Side-chain changes in an antibody Fv against a Colwelliaceae protein

The target was a regulator of ribonuclease activity B domain-containing protein from Colwelliaceae.

Target sequence: MQNTSKTASTARDMAKFPTDSNGNMLWHMALEGDDLNRPREIQFSVIFSSQELALKFGEILLANNQKLSFCPYLENPEHPWEITAYPEMPASYDNIIGYQMLLENQARKFDGIYDGWYCPPQNL

Starting Fv, with its heavy and light chains each numbered sequentially: VH: EVQLVQSGAEVKKPGESLKISCKGSGYTFTDYWIGWVRQMPGKGLEWMGDIYPDNSNTYYSEKFKVQVTISADKSISTAYLQWSSLKASDTAMYYCARRNIESMDPFDYWGQGTLVTVSS VL: DIVMTQTPLSLSVTPGQPASISCRSSQSLEDFGFELFLHWYLQKPGQSPQLLIYEISNRFEGVPDRFSGSGSGTDFTLKISRVEAEDVGVYYCMQTLQLPLTFGQGTKVEIK

Predicted starting complex, target first:
Amino acid sequence: MQNTSKTASTARDMAKFPTDSNGNMLWHMALEGDDLNRPREIQFSVIFSSQELALKFGEILLANNQKLSFCPYLENPEHPWEITAYPEMPASYDNIIGYQMLLENQARKFDGIYDGWYCPPQNL
Amino acid sequence: EVQLVQSGAEVKKPGESLKISCKGSGYTFTDYWIGWVRQMPGKGLEWMGDIYPDNSNTYYSEKFKVQVTISADKSISTAYLQWSSLKASDTAMYYCARRNIESMDPFDYWGQGTLVTVSS
Amino acid sequence: DIVMTQTPLSLSVTPGQPASISCRSSQSLEDFGFELFLHWYLQKPGQSPQLLIYEISNRFEGVPDRFSGSGSGTDFTLKISRVEAEDVGVYYCMQTLQLPLTFGQGTKVEIK
């Protein structure tokens, strides 16, 4: 635990790691030694039925200085276009949920579907 | 065309009950929040609360939380604002307006307003 | 609650001249780097409010291009490049970042 002087605890803090899928993933990352307080790029995926709709959503992200990528999405034939947003922030439960809600609100204007998040581990 | 049509002006006495209506047309009524906004004579705009008609989920400003009831009947595309006991200080113009399903969007279309006058 | 403060509260403009209205929020309206939660309304005399500018700078459909919005964080501005007689009324800013939704106190624009 390089950003604290305290001995690491294996007890799960339910306020930081609720028992839903997001909380379980973050708890697993913490158990593997990830320092979740360190900012990192976190990947948030939204998928669209057409290139035009995906690009219109992407314009909102770019107008707000949000790094993104745009590519085909092969895993869903009905939504074959993917925008991935790359916010830099700590991997806290509140940040994951808050950013997801922000993206979902904007994506619905273009019939976009939130498709999850991922980030590489930040081990010490 | 999107329209919100409100019930007509009301002249009431203190202590009387009142229910005013807002009927939406030209869009899928259950896809949008309906908000109520008060404008006292010569004053600005005050948000009173919102309702999502699909499930009747309702949020109130603390100022109005115990003073009014917001409800909707999605079968007739209508939202309501209701007082159980009016006060003279309730004299105002009341607007309904719609907002997108996600609570972060602005009101895009407004009703014509319902003038409520409460005097003895 | 987020308090929205407009200046000036009243503005007299010669027709064809520009007008500028300031709106300041008691806390940042940015969320995760996004500036999406400040909007402008116009209430013409005897009419309902109408959406003018959404998400700081986007004109609502049918709004003339003489209207523009700008700003970030806590400081926002509505500009009218050339005021016309039909632009008279009261202008309100509003935030949608959090409940309760709150409006500025309004800026009355008149032709002198």

All structures and effects on binding described here came from computation rather than experiment.

The first variant combined heavy N57D, E102D and M104F, and predicted binding stayed about the same. Heavy Phe104 lay against target Met101, Leu102 and Asn105, where methionine had only grazed Asn105. Heavy Asp102 kept the glutamate's salt bridge to target Arg108, and heavy position 57 remained out of contact. The extra packing brought no net gain, so the starting design remained the current lead.

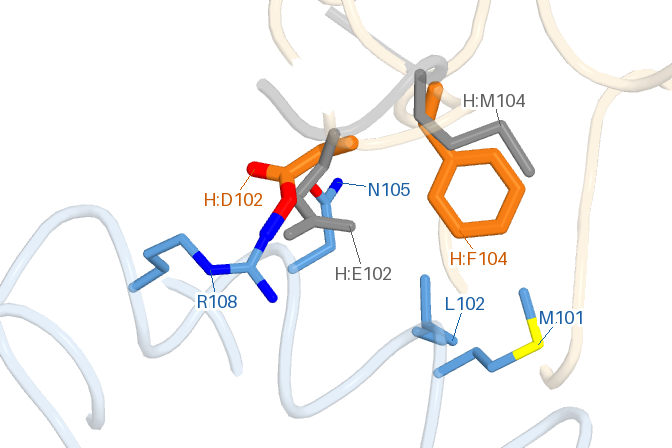
Heavy E102D and M104F near target Met101, Leu102, Asn105 and Arg108, with old side chains gray, new ones orange and target residues blue. Here and below, any dashes link polar atoms that lie close in one sampled model; the text counts only contacts that most of the models share.

Light D31L alone left predicted binding essentially unchanged. Leucine, like the aspartate before it, only brushed target Leu102, and elsewhere heavy Glu102 lost its salt bridge to target Arg108. The change was set aside.

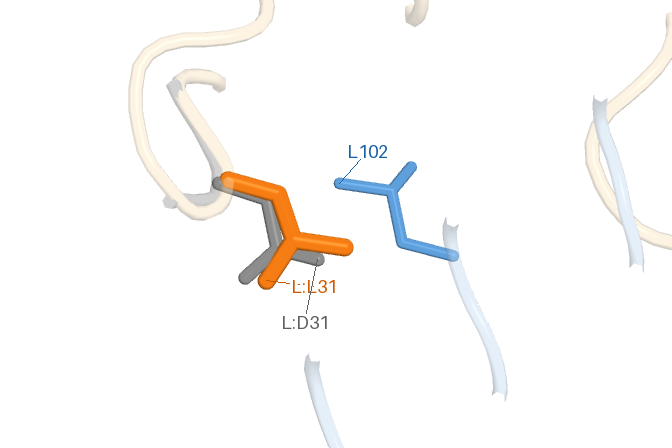
Light D31L beside target Leu102.

Heavy I101D with light G33L and F37Y was predicted to diminish binding greatly. The original residues had made only glancing contact with target Arg108, Asn64 and Leu102, respectively, yet the variant could not be placed reliably on the target. Such slight contacts did not explain the loss.

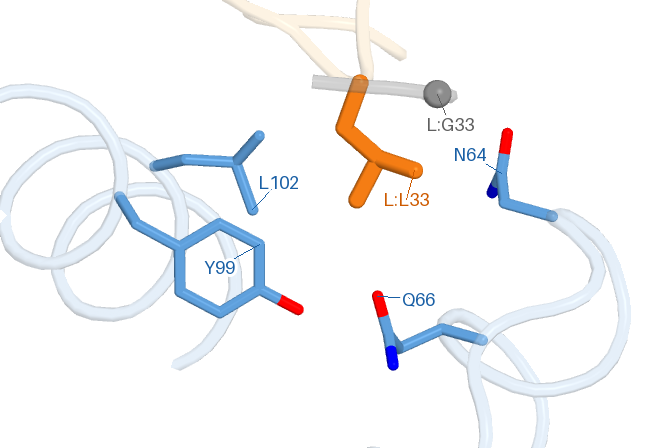
Light G33L with target Asn64, Gln66, Tyr99 and Leu102.

Pairing light G33D with F34S sharply diminished predicted binding. Light Phe34 had nestled among target Leu61, Asn64, Gln66, Tyr99 and Leu102, and the variant had no dependable binding geometry. A small, polar serine probably could not fill this partly hydrophobic site, although replacing the flexible glycine may also have mattered.

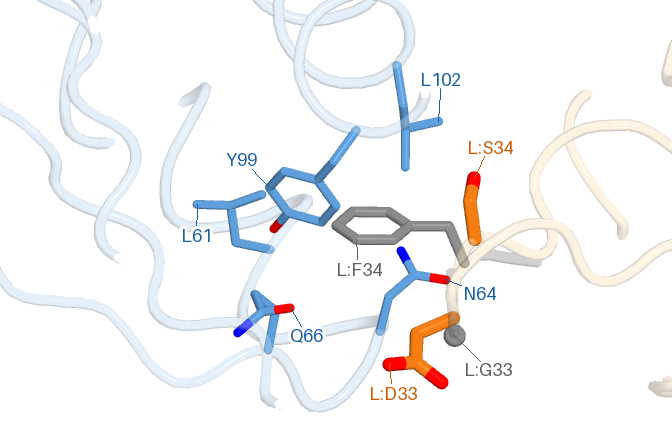
Light F34S and G33D, overlaid on the earlier design's pose, with target Leu61, Asn64, Gln66, Tyr99 and Leu102.

For heavy I101D with light F34T and L36S, the prediction was much diminished binding. No convincing complex emerged. The changes removed both the ring of light Phe34 and the side chain of light Leu36, which had rested on target Gln106. Lost nonpolar packing was a plausible cause, but could not be separated from the new heavy-chain charge.

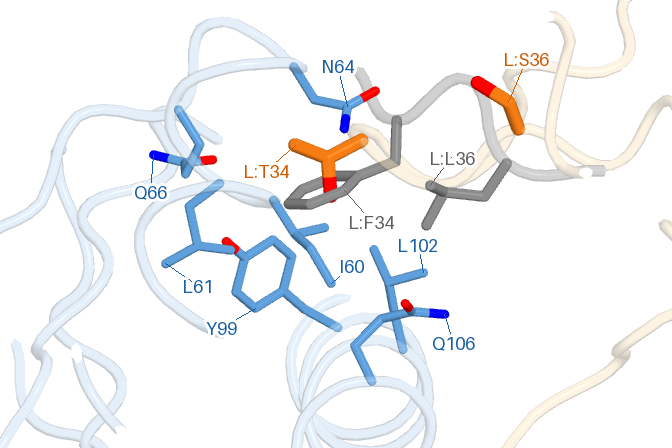
Light F34T and L36S, overlaid on the earlier design's pose, near target Leu61, Tyr99, Leu102 and Gln106.

Heavy E102Q and D105Q, together with light F34W, were predicted to diminish binding severely. Heavy Glu102 and Asp105 had formed salt bridges with target Arg108 and Lys109, which neutral amides cannot do, and tryptophan may have been too bulky for the phenylalanine's site. With the variant's placement uncertain, either explanation remained possible.

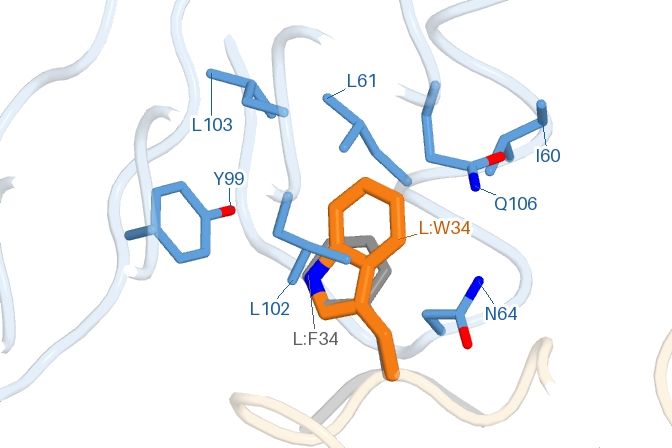
Light F34W among target Ile60, Leu61, Asn64, Tyr99, Leu102 and Leu103.

The combination of heavy E102S, heavy M104F and light D31L was predicted to boost binding, and it became the current lead. Heavy Ser102 gave up the salt bridge to target Arg108 but hydrogen-bonded to target Asn105. Heavy Phe104 covered target Leu102 and Asn105, while light Leu31 now pressed against the same Leu102. Both hydrophobic changes had appeared separately without benefit, which suggested that they worked together around this leucine, or that the serine made the difference.

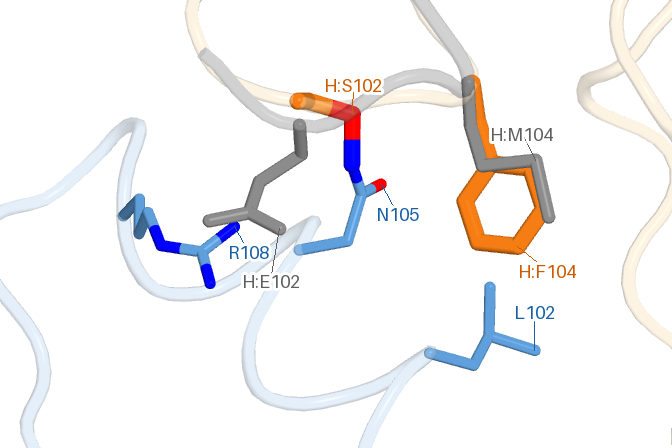
Heavy E102S and M104F with target Leu102, Asn105 and Arg108.

On this new background, light L36F made no appreciable difference to predicted binding and was not kept. Leucine had contacted target Gln106, and the ring also reached target Ile60, Asn64 and Leu102. Hydrogen bonding to target Asn105 shifted from heavy Ser102 to Ser103, however, and light Phe32 lost a backbone hydrogen bond to target Gln66. These rearrangements may have offset the wider contact.

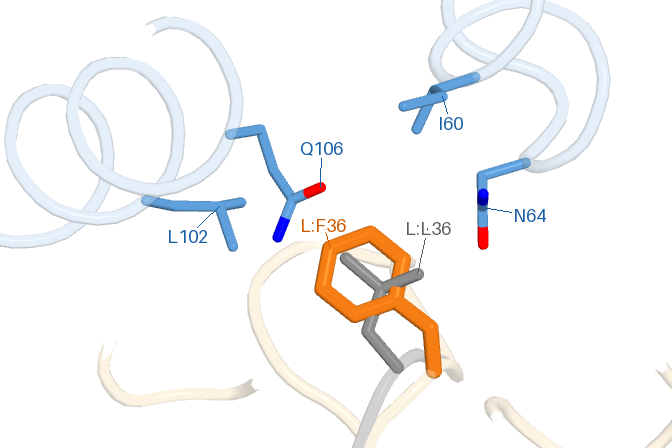
Light L36F with target Ile60, Asn64, Leu102 and Gln106.

Light F37R greatly diminished modelled binding. In the current lead, the phenylalanine had leaned on target Leu102, whereas the variant found no reliable fit. A charged guanidinium group was presumably a poor neighbor for that nonpolar side chain.

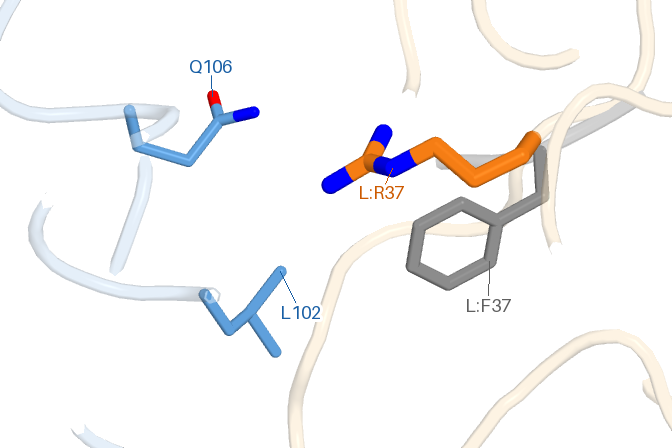
Light F37R, overlaid on the earlier design's pose, with target Leu102 and Gln106.

With heavy S103D, the computation indicated a boost in binding. Serine had scarcely reached target Asn105, but aspartate packed against it, made a backbone hydrogen bond to it and formed a salt bridge with target Arg108. Heavy Ser102 also gained a hydrogen bond to target Gln106. Giving the arginine an acidic partner again, along with these contacts, apparently outweighed a lost salt bridge between light Glu55 and target Lys109. The change was carried forward.

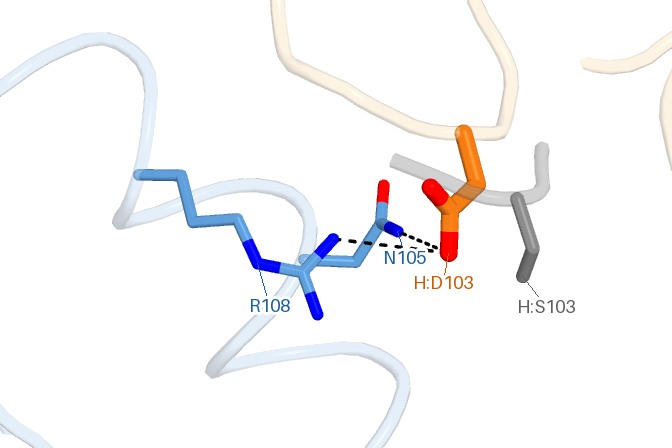
Heavy S103D beside target Asn105 and Arg108.

Light F37H was predicted to diminish binding steeply. The phenylalanine by now only skimmed target Leu102, histidine made no lasting contact, and heavy Ser102 lost its packing against target Lys109. These small differences hardly accounted for the outcome. Taken with the arginine variant, they suggested that a nonpolar ring here helped support the binding loops.

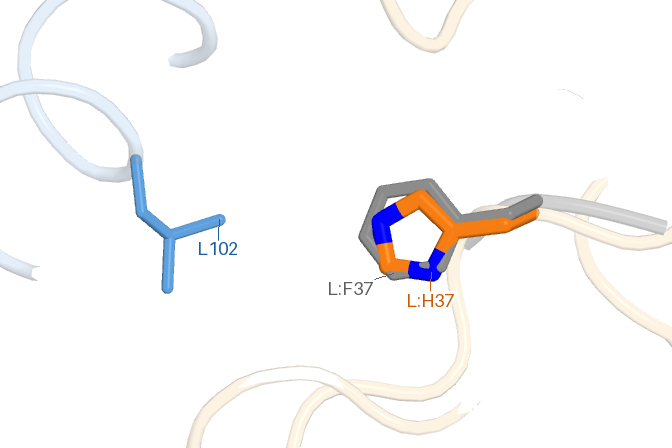
Light F37H near target Leu102.

Heavy N100D plus light L97Y boosted predicted binding, and both changes entered the current lead. Heavy Asp100 lay against target Lys109 as asparagine had, while neither residue at light position 97 held a target contact. A negative charge near the lysine may have helped even without a salt bridge, but neither change was tested alone.

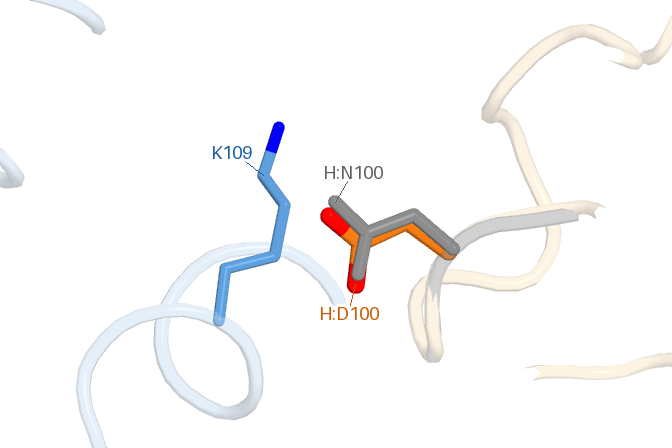
Heavy N100D beside target Lys109.

Light G33S and E35K together were predicted to diminish binding. Light Ser33 added a hydrogen bond to the backbone of target Asn64, and light Lys35 preserved the glutamate's backbone hydrogen bond to that residue. The contacts thus left the decline unexplained, though reversing a charge or losing glycine's flexibility may have carried a cost.

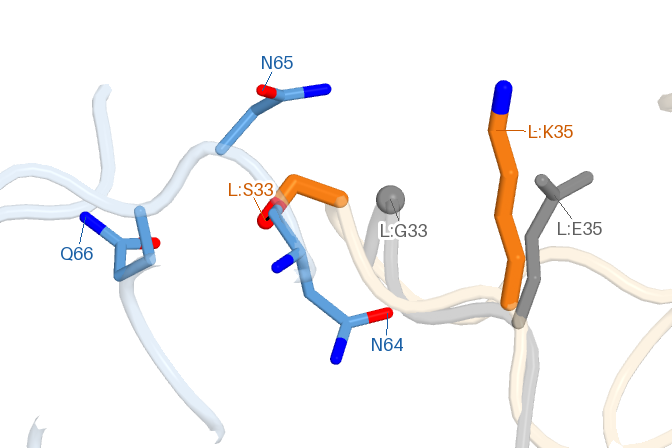
Light G33S and E35K with target Asn64, Asn65 and Gln66.

When heavy D105T was paired with light L31I, predicted binding diminished greatly. Threonine lost the salt bridge to target Lys109, and the branched isoleucine only grazed target Leu102, where leucine had packed. Hydrogen bonds from heavy Ser102 to target Gln106 and from heavy Asp103 to target Asn105 also disappeared. Either change could have been responsible.

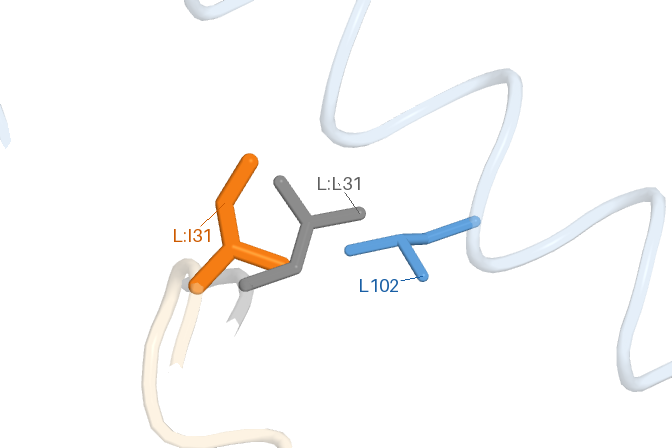
Light L31I beside target Leu102.

A variant carrying heavy D103G and F104P showed strongly diminished binding in the model. Glycine surrendered the aspartate's contacts with target Asn105 and Arg108, while proline touched target Asn105 but no longer Leu102. Both residues also have unusual backbone preferences, which might explain why neighboring heavy Ile101 and Ser102 lost contacts too.

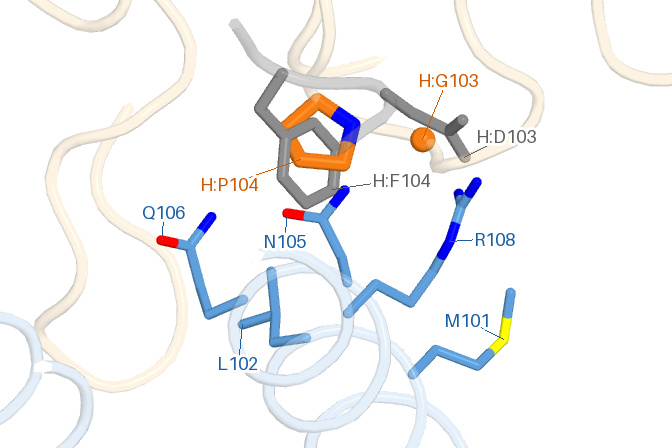
Heavy F104P and D103G with target Leu102, Asn105, Gln106 and Arg108.

Heavy D103E and F104Y with light F32Y were predicted to diminish binding. Both tyrosines retained the packing of the phenylalanines, light Tyr32 doing so against target Met89, Asn95, Gly98, Tyr99 and Leu102. Heavy Glu103, however, lost the salt bridge to target Arg108 and the backbone hydrogen bond to target Asn105. The longer acid was therefore the likeliest cause, though it was not isolated.

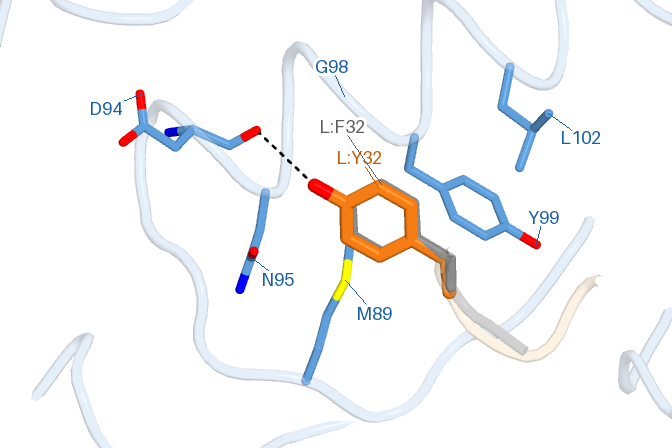
Light F32Y among target Met89, Asn95, Gly98, Tyr99 and Leu102.

Introducing heavy S102Y, D103P and F104I diminished predicted binding by a wide margin. Tyrosine spread over target Glu104, Asn105 and Arg108 but lacked serine's hydrogen bond to target Gln106. Proline removed a salt bridge, isoleucine missed target Leu102, and heavy Asp105 lost its pairing with target Lys109. A new salt bridge from heavy Asp100 to target Arg108 evidently did not compensate.

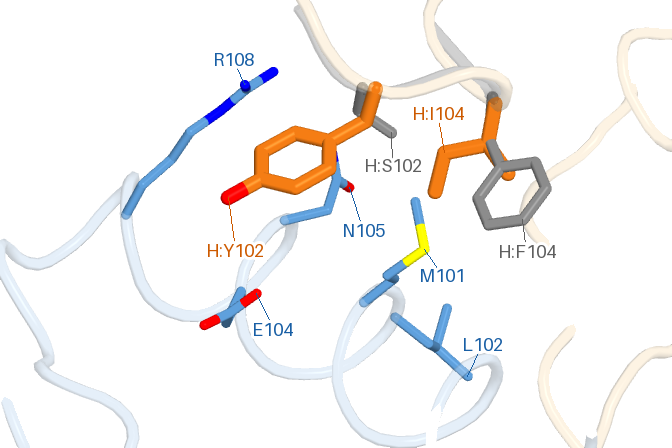
Heavy S102Y and F104I, with the old binder overlaid on the new pose, near target Leu102, Glu104, Asn105 and Arg108.

The best design overall carried heavy N100D, E102S, S103D and M104F with light D31L and L97Y. Together these were predicted to boost binding greatly over the start.

Final Fv: VH: EVQLVQSGAEVKKPGESLKISCKGSGYTFTDYWIGWVRQMPGKGLEWMGDIYPDNSNTYYSEKFKVQVTISADKSISTAYLQWSSLKASDTAMYYCARRDISDFDPFDYWGQGTLVTVSS VL: DIVMTQTPLSLSVTPGQPASISCRSSQSLELFGFELFLHWYLQKPGQSPQLLIYEISNRFEGVPDRFSGSGSGTDFTLKISRVEAEDVGVYYCMQTYQLPLTFGQGTKVEIK

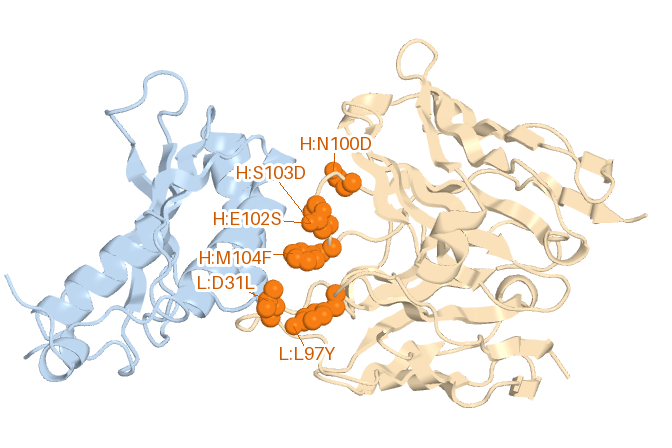
The whole final complex, with the target pale blue, the binder pale orange and side chains that differ from the start as orange spheres.

The predictions favored a binder that offered two kinds of chemistry. In light CDR1, Leu31, Phe32 and Phe34 supplied nonpolar surface around target Leu102, with the two rings also reaching target Tyr99. Light Leu36 rested on target Gln106, and the backbone of light Glu35 held target Asn64. In heavy CDR3, Phe104 joined the cluster at target Leu102, and the loop otherwise favored short polar and acidic side chains around its unchanged Ile101. Heavy Ser102 hydrogen-bonded to target Gln106, heavy Asp103 paired with target Arg108, and heavy Asp105 paired with target Lys109, with heavy Asp100 alongside.

The clearest thing to avoid, by these predictions, was a charged or polar replacement for light Phe37. Evidence from combined changes also argued for keeping light Gly33 and Phe34, preserving the aspartates at heavy positions 103 and 105, and leaving glycine and proline out of heavy positions 103 and 104. A larger side chain or an extra hydrogen bond did not by itself ensure a boost in predicted binding.